A nanobody against the regulatory protein CsrD

This site on CsrD, a regulatory protein from Enterobacteriaceae, poses a mixed chemical problem. Aromatic helix residues lie beside strands and loops bearing polar and charged groups, so a binder meets both oily surface and groups that normally pair with water. All structures and outcomes here come from computation, and real binding may differ.

Target sequence, possibly a single domain: MRWRTLIEQMLSRGGPRIYQKPAVMKNGNVHHRELMCRIFDGTEEVISAEYLPMVLQFGLSEEYDRQQITRLIPFLSFWPEENLALQVTVESLIRPRFQRWLRDTLRKVRISGEILLG

Starting nanobody, the initial lead: QVQLVESGGGSVQAGGSLRLSCAASGSISSIDAIGWFRQAPGKEREGVAALKTSSGKTYYADSVKGRFTVSLDNAKNTVYLQMNSLKPEDTALYYCAAFPNLRSYRRPRELEIYWGQGTQVTVSA

Co-folded model of the target and the binder:
Amino acid sequence: MRWRTLIEQMLSRGGPRIYQKPAVMKNGNVHHRELMCRIFDGTEEVISAEYLPMVLQFGLSEEYDRQQITRLIPFLSFWPEENLALQVTVESLIRPRFQRWLRDTLRKVRISGEILLG
Amino acid sequence: QVQLVESGGGSVQAGGSLRLSCAASGSISSIDAIGWFRQAPGKEREGVAALKTSSGKTYYADSVKGRFTVSLDNAKNTVYLQMNSLKPEDTALYYCAAFPNLRSYRRPRELEIYWGQGTQVTVSA
């Protein structure tokens, strides 16, 4: 399997598959939900630790991060009580156009949430 | 896997009413909310109303509050959107969406929204 083909196919489909896992406090209550991204290579799921170095190497970080955030917008609209933690690449976060787009996008959503730097 | 089938769309004059239906089948226990979104030509898709299946709690966009009512028939696994006092600006393609249950699991669960095909609502002046 070629990394470029896999990454470009994922982007053509609108981004990675997004999974959530609760981060649970000692008292059993959910503190937040960690978001994890995976892509399917036809036989196995590939975790972000494995494919993100290729996304960065190919210069596709901004497109990737825009797509994962866009895929989350409907969830953000209807889960106002959930704190969602998403990892975003540093390469995207340092770009002023991406910063403006992200701020404008999140302003339209009325929920609590956290975005963690990747 | 969840399948959603919308129905009830059509044309109506301003001030009229329509009732949309969203029949859900498949892994129903895996969903936590069913909601309605709409998209008018040249505009972004926007949330309209939603219902949490476990509590019955409802949510409405400000633009439809007081005019639209979302409800659930558990026996039929069907969510309804009753739209009253319709205005031309309500004209859009309406989508039903099912949102996954975000239970506390030890292993990751996919966040996947199941969308219906959409049903057209047209409100003439």
């Amino acid at each position: 399997m070629r990394w470029r083909t896999l990454i470009e196919q994922m982007l053509s489909r609108g981004g990675p598959r997004i999974y959530q896992k609760p981060a649970v406090m000692k008292n059993g209550n959910v503190h937040h939900r960690e978001l994890m991204c995976r892509i399917f290579d036809g036989t196995e799921e590939v975790i972000s630790a494995e494919y993100l170095p290729m996304v960065l190497q190919f210069g596709l970080s901004e497109e990737y991060d825009r797509q994962q955030i866009t895929r989350l917008i409907p969830f953000l609209s209807f889960w106002p009580e959930e704190n969602l933690a998403l990892q975003v690449t540093v390469e995207s976060l340092i770009r002023p156009r991406f910063q403006r787009w992200l701020r404008d996008t999140l302003r339209k959503v009325r929920i609590s949430g956290e975005i963690l730097l990747g | 896997q969840v399948q959603l089938v919308e129905s009830g769309g059509g044309s109506v004059q301003a001030g009229g009413s329509l009732r949309l239906s969203c029949a859900a089948s498949g892994s129903i226990s895996s969903i936590d909310a069913i909601g309605w979104f709409r998209q008018a030509p040249g505009k972004e898709r926007e949330g309209v109303a939603a219902l949490k299946t476990s509590s019955g709690k409802t949510y409405y966009a400000d633009s439809v509050k007081g005019r639209f009512t979302v409800s659930l028939d558990n026996a039929k696994n069907t969510v309804y959107l009753q739209m009253n006092s319709l205005k031309p600006e309500d004209t859009a393609l309406y989508y039903c969406a099912a949102f996954p249950n975000l239970r506390s699991y030890r292993r990751p669960r996919e966040l996947e929204i199941y969308w219906g095909q959409g049903t057209q609502v047209t409100v003439s002046a």

Numbering runs sequentially along each chain rather than by an antibody scheme. Substitutions are always in the binder, and each design is built on and compared with the current lead.

Design 1. D to I at position 32 in CDR1 comes with L to Q at position 102 in CDR3. D32 only grazes target W79, while L102 packs against target Q20, R33, W79 and E82 and makes a backbone hydrogen bond with R33. The variant is predicted to bind about as strongly. I32 rests on target W79, and Q102 keeps only target Q20, now with a hydrogen bond. Gains and losses may cancel, and neither substitution is kept.

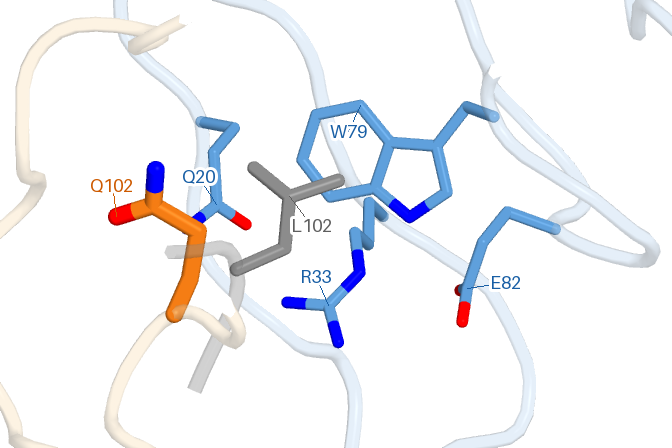
L to Q at position 102, with the old side chain gray, the new one orange and target Q20, R33, W79 and E82 blue. These views use one predicted model apiece and draw its polar contacts as dashes; the text goes by what most predictions agree on, which may be fewer bonds.

Design 2. R becomes K at position 107 in CDR3, where the arginine brushes target Q20. Predicted binding strength persists. Lysine keeps the charge and the same marginal contact, so the interface likely sees little difference. The lead stands.

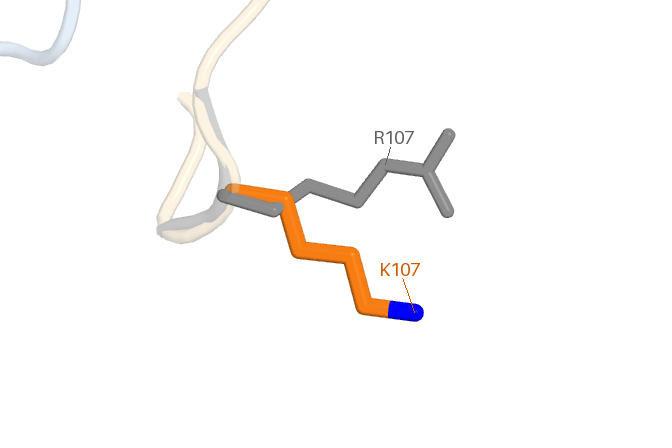
R to K at position 107, with no target residue near enough to draw.

Design 3. L becomes D at position 111 in CDR3. The leucine pairs backbone to backbone with target I18 and packs against target I18, Q20 and F75. The change sharply decreases predicted affinity and is discarded. No reliable bound arrangement emerges, plausibly because a carboxylate is costly to bury among largely nonpolar neighbors.

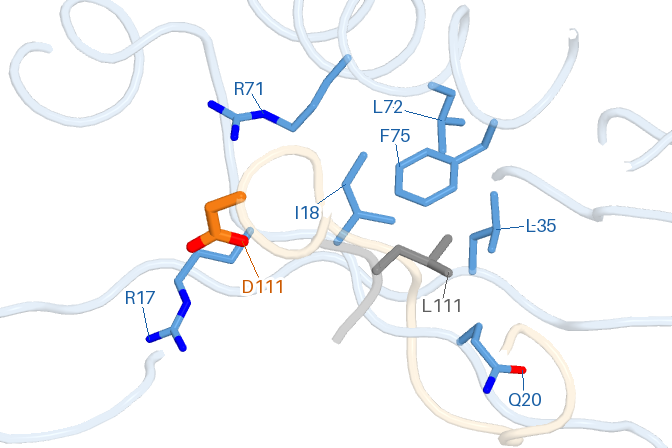
L to D at position 111, overlaid on the earlier pose with target R17, I18, Q20, L35, R71, L72 and F75.

Design 4. Y to L at position 59 in CDR2 accompanies P to I at position 108 in CDR3. Y59 skims target P80, and P108 lies against target Y19 and M36. The variant is predicted to bind far less strongly, and its placement on the target is uncertain. Losing proline's rigidity could disturb the loop, but the two effects cannot be separated. Both are dropped.

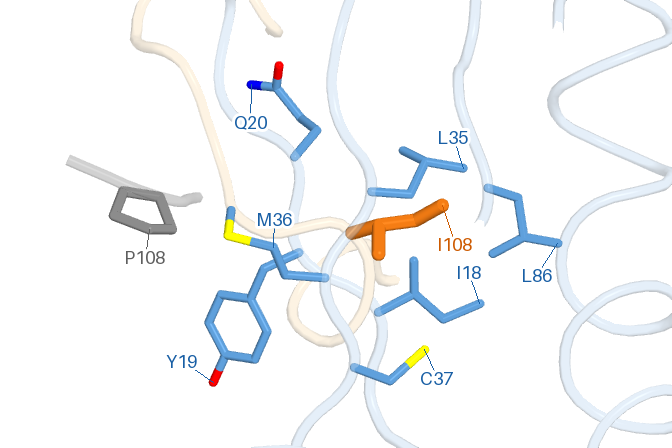
P to I at position 108, overlaid on the earlier pose with target I18, Y19, Q20, L35, M36, C37 and L86.

Design 5. L becomes N at position 102, replacing the residue that touches target Q20, R33, W79 and E82. Predicted binding strength grows, and this becomes the current lead. N102 hardly reaches target Q20, binder P100 leaves target F75, and binder Y59 gains a hydrogen bond to target E81. The local contacts do not explain the gain, though the loop may settle differently.

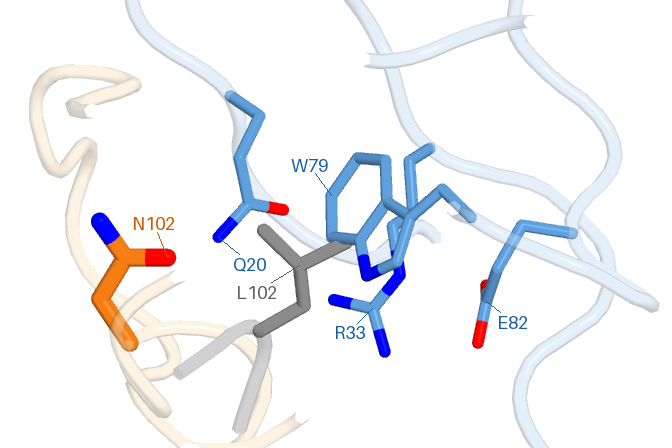
L to N at position 102, with target Q20, R33, W79 and E82.

Design 6. K becomes R at position 57 in CDR2, where lysine forms a salt bridge with target E81. The change leaves predicted affinity essentially unaltered. Arginine keeps the bridge, suggesting that either positive side chain serves, and binder Y105 now packs against target P22 and V24. K57 stays.

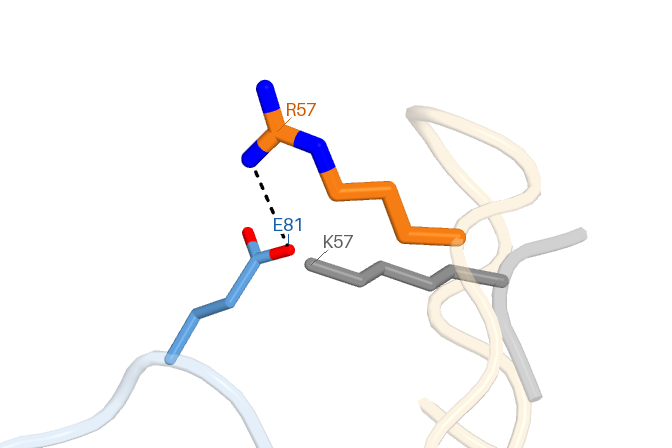
K to R at position 57, with target E81.

Design 7. Y becomes P at position 105 in CDR3, where tyrosine lightly touches target P22. The variant is expected to bind about as strongly. Proline only grazes target K21 and P22, so one marginal contact seems to replace another. Y105 stays.

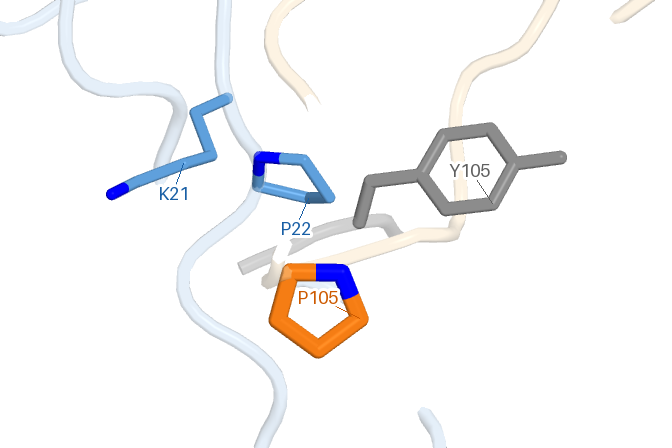
Y to P at position 105, with the old binder overlaid on the new pose beside target K21 and P22.

Design 8. L becomes F at position 111. In the current lead, the leucine pairs with the backbone of target I18 and packs against target I18, Q20, F75 and W79. Predicted binding strength shrinks. Phenylalanine keeps the backbone bond and reaches target Y19 and L72 but loses W79, while binder E110 stops packing on target R17 and binder I113 leaves target F75. The larger ring may displace its neighbors, and it is not kept.

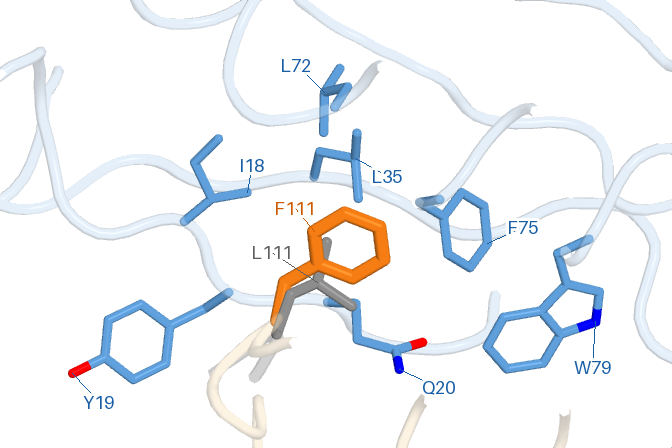
L to F at position 111, with target I18, Y19, Q20, L35, L72, F75 and W79.

Design 9. L becomes R at position 111, amid the same target I18, Q20, F75 and W79. The change greatly decreases predicted affinity and leaves no dependable model of the complex. Together with the aspartate result, this suggests a pocket that resists charge of either sign. L111 stays.

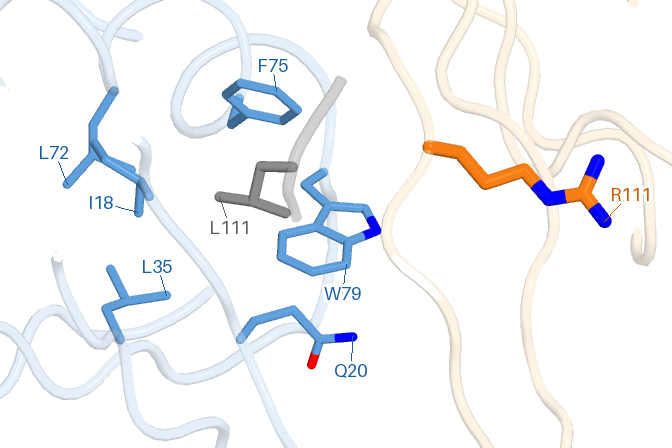
L to R at position 111, overlaid on the earlier pose with target I18, Q20, L35, L72, F75 and W79.

Design 10. R becomes T at position 109 in CDR3, where arginine bonds backbone to backbone with target Q20. The variant is predicted to bind more strongly and becomes the current lead. Threonine keeps that pairing and adds a hydrogen bond to Q20, while binder Y105 comes to rest on target V24. A short hydroxyl side chain likely reinforces the pairing along the strand.

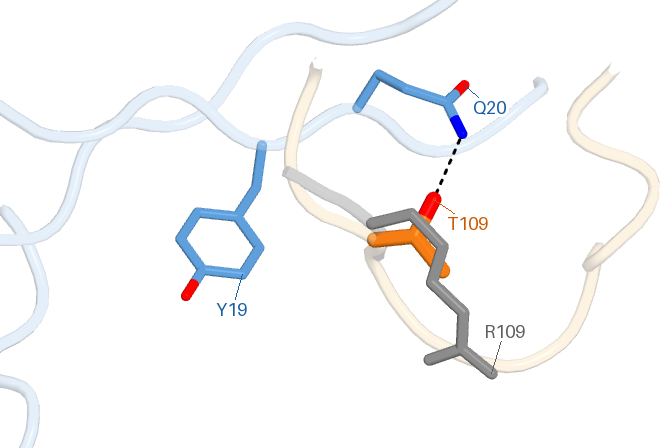
R to T at position 109, with target Y19 and Q20.

Design 11. R to I at position 107 comes with I to L at position 113, both in CDR3. R107 brushes target Q20 and K21, and I113 packs against target F75. Predicted binding strength shrinks. I107 makes no lasting contact, and L113 adds target F78, but binder A33 and K52 lose their contacts with target P80. Either substitution could be responsible, and neither is kept.

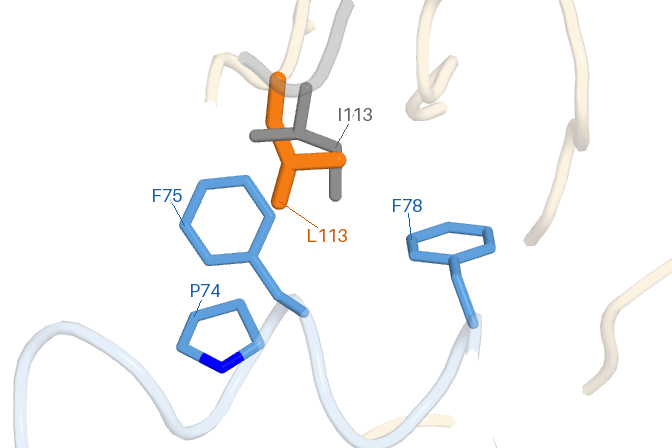
I to L at position 113, with target P74, F75 and F78.

Design 12. D to S at position 32 accompanies E to D at position 110 in CDR3. D32 hydrogen-bonds to target W79 and sits near the like charge of target E82. E110 packs against target R17 and Y19 and forms a salt bridge with R17. The pair steeply decreases predicted affinity and is discarded. No trustworthy complex emerges, so neither the shorter acid nor the loss of D32 can be singled out.

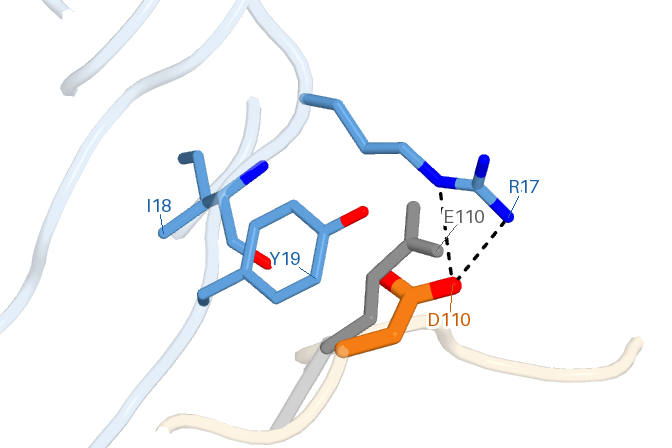
E to D at position 110, overlaid on the earlier pose with target R17, I18 and Y19.

Design 13. I becomes L at position 113 alone, where isoleucine rests on target F75. The variant is expected to bind less strongly. Leucine again adds target F78, and binder A33 and K52 again let go of target P80. Its different branching may shift the binder on the helix, which could also account for design 11. I113 stays.

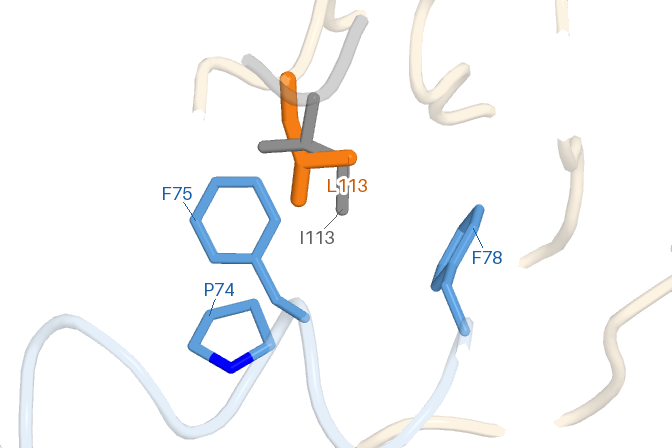
I to L at position 113 alone, with target P74, F75 and F78.

Design 14. T becomes S at position 109, where threonine holds target Q20 by backbone pairing and a further hydrogen bond. Predicted binding strength persists. Serine keeps these bonds, suggesting that the hydroxyl matters more than the methyl group. The salt bridge from binder E110 to target R17 disappears at no evident cost. T109 stays.

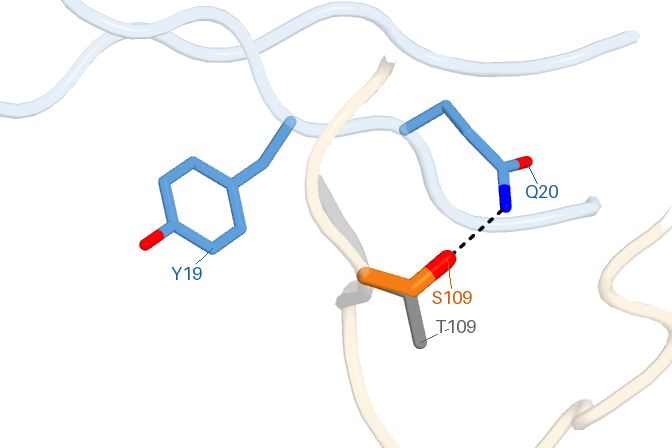
T to S at position 109, with target Y19 and Q20.

Design 15. F to L at position 99 comes with I to L at position 113, both in CDR3. F99 covers target P74, F75, F78 and W79, and I113 touches target F75. The pair increases predicted affinity, giving a new lead. L99 gives up target P74, while L113 spans target P74, F75 and F78. Binder A33 gains target F78, and framework F37 gains target S77. Since L113 alone is unfavorable, the smaller residue at 99 may make room for it, although L99 is untested by itself.

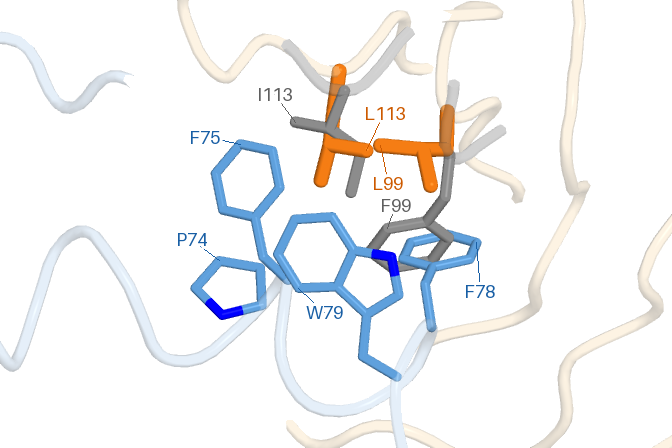
F to L at position 99 and I to L at position 113, with target P74, F75, F78 and W79.

Design 16. Y becomes I at position 105, where tyrosine now packs against target P22 and V24. The variant is predicted to bind less strongly. Isoleucine merely skims P22, apparently lacking the reach to cover both. Proline may have been tolerated earlier because the tyrosine then had little contact to lose. Y105 stays.

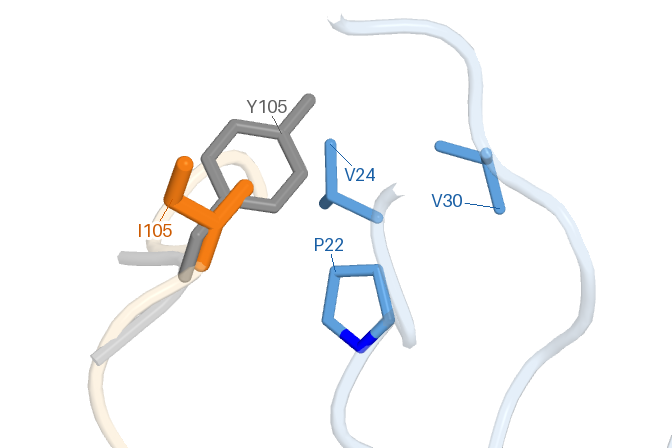
Y to I at position 105, with target P22, V24 and V30.

Design 15 is the best overall, carrying L99, N102, T109 and L113. It is predicted to bind far more strongly than the start, with moderate confidence in the modelled interface.

Final sequence: QVQLVESGGGSVQAGGSLRLSCAASGSISSIDAIGWFRQAPGKEREGVAALKTSSGKTYYADSVKGRFTVSLDNAKNTVYLQMNSLKPEDTALYYCAALPNNRSYRRPTELELYWGQGTQVTVSA

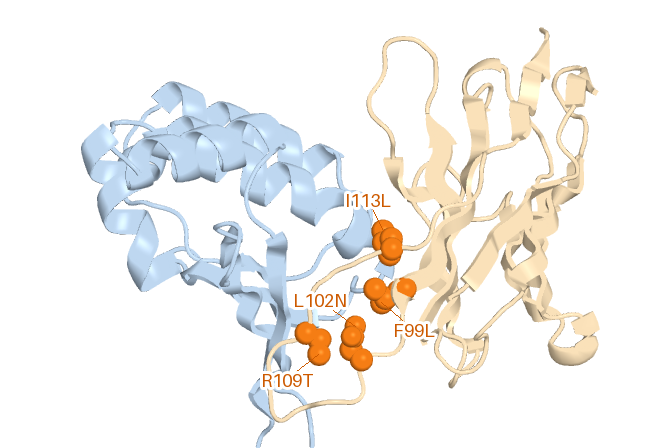
The final complex, with the target pale blue, the binder pale orange and side chains that differ from the start as orange spheres.

The predictions favor a binder that pairs CDR3 with the target strand at I18 and Q20 while covering target P74, F75, F78 and W79 with nonpolar side chains. Binder position 111 joins these two surfaces and does best with leucine, ahead of a bulkier ring and far ahead of either charge. Position 109 suits a small hydroxyl residue, threonine or serine. Leucines at 99 and 113 work together, supported by framework F37 and W115, but leucine at 113 alongside F99 is best avoided.

Around this core, the predictions favor asparagine over leucine at binder position 102 and tyrosine at 105 once it reaches target P22 and V24. Lysine and arginine serve equally at 57, opposite target E81, and at the peripheral 107. Binder P108 and E110, which lie on target Y19, are prudent to retain, though the evidence comes only from paired substitutions. Additional contacts at one position are no assurance of better predicted binding when neighboring residues lose theirs.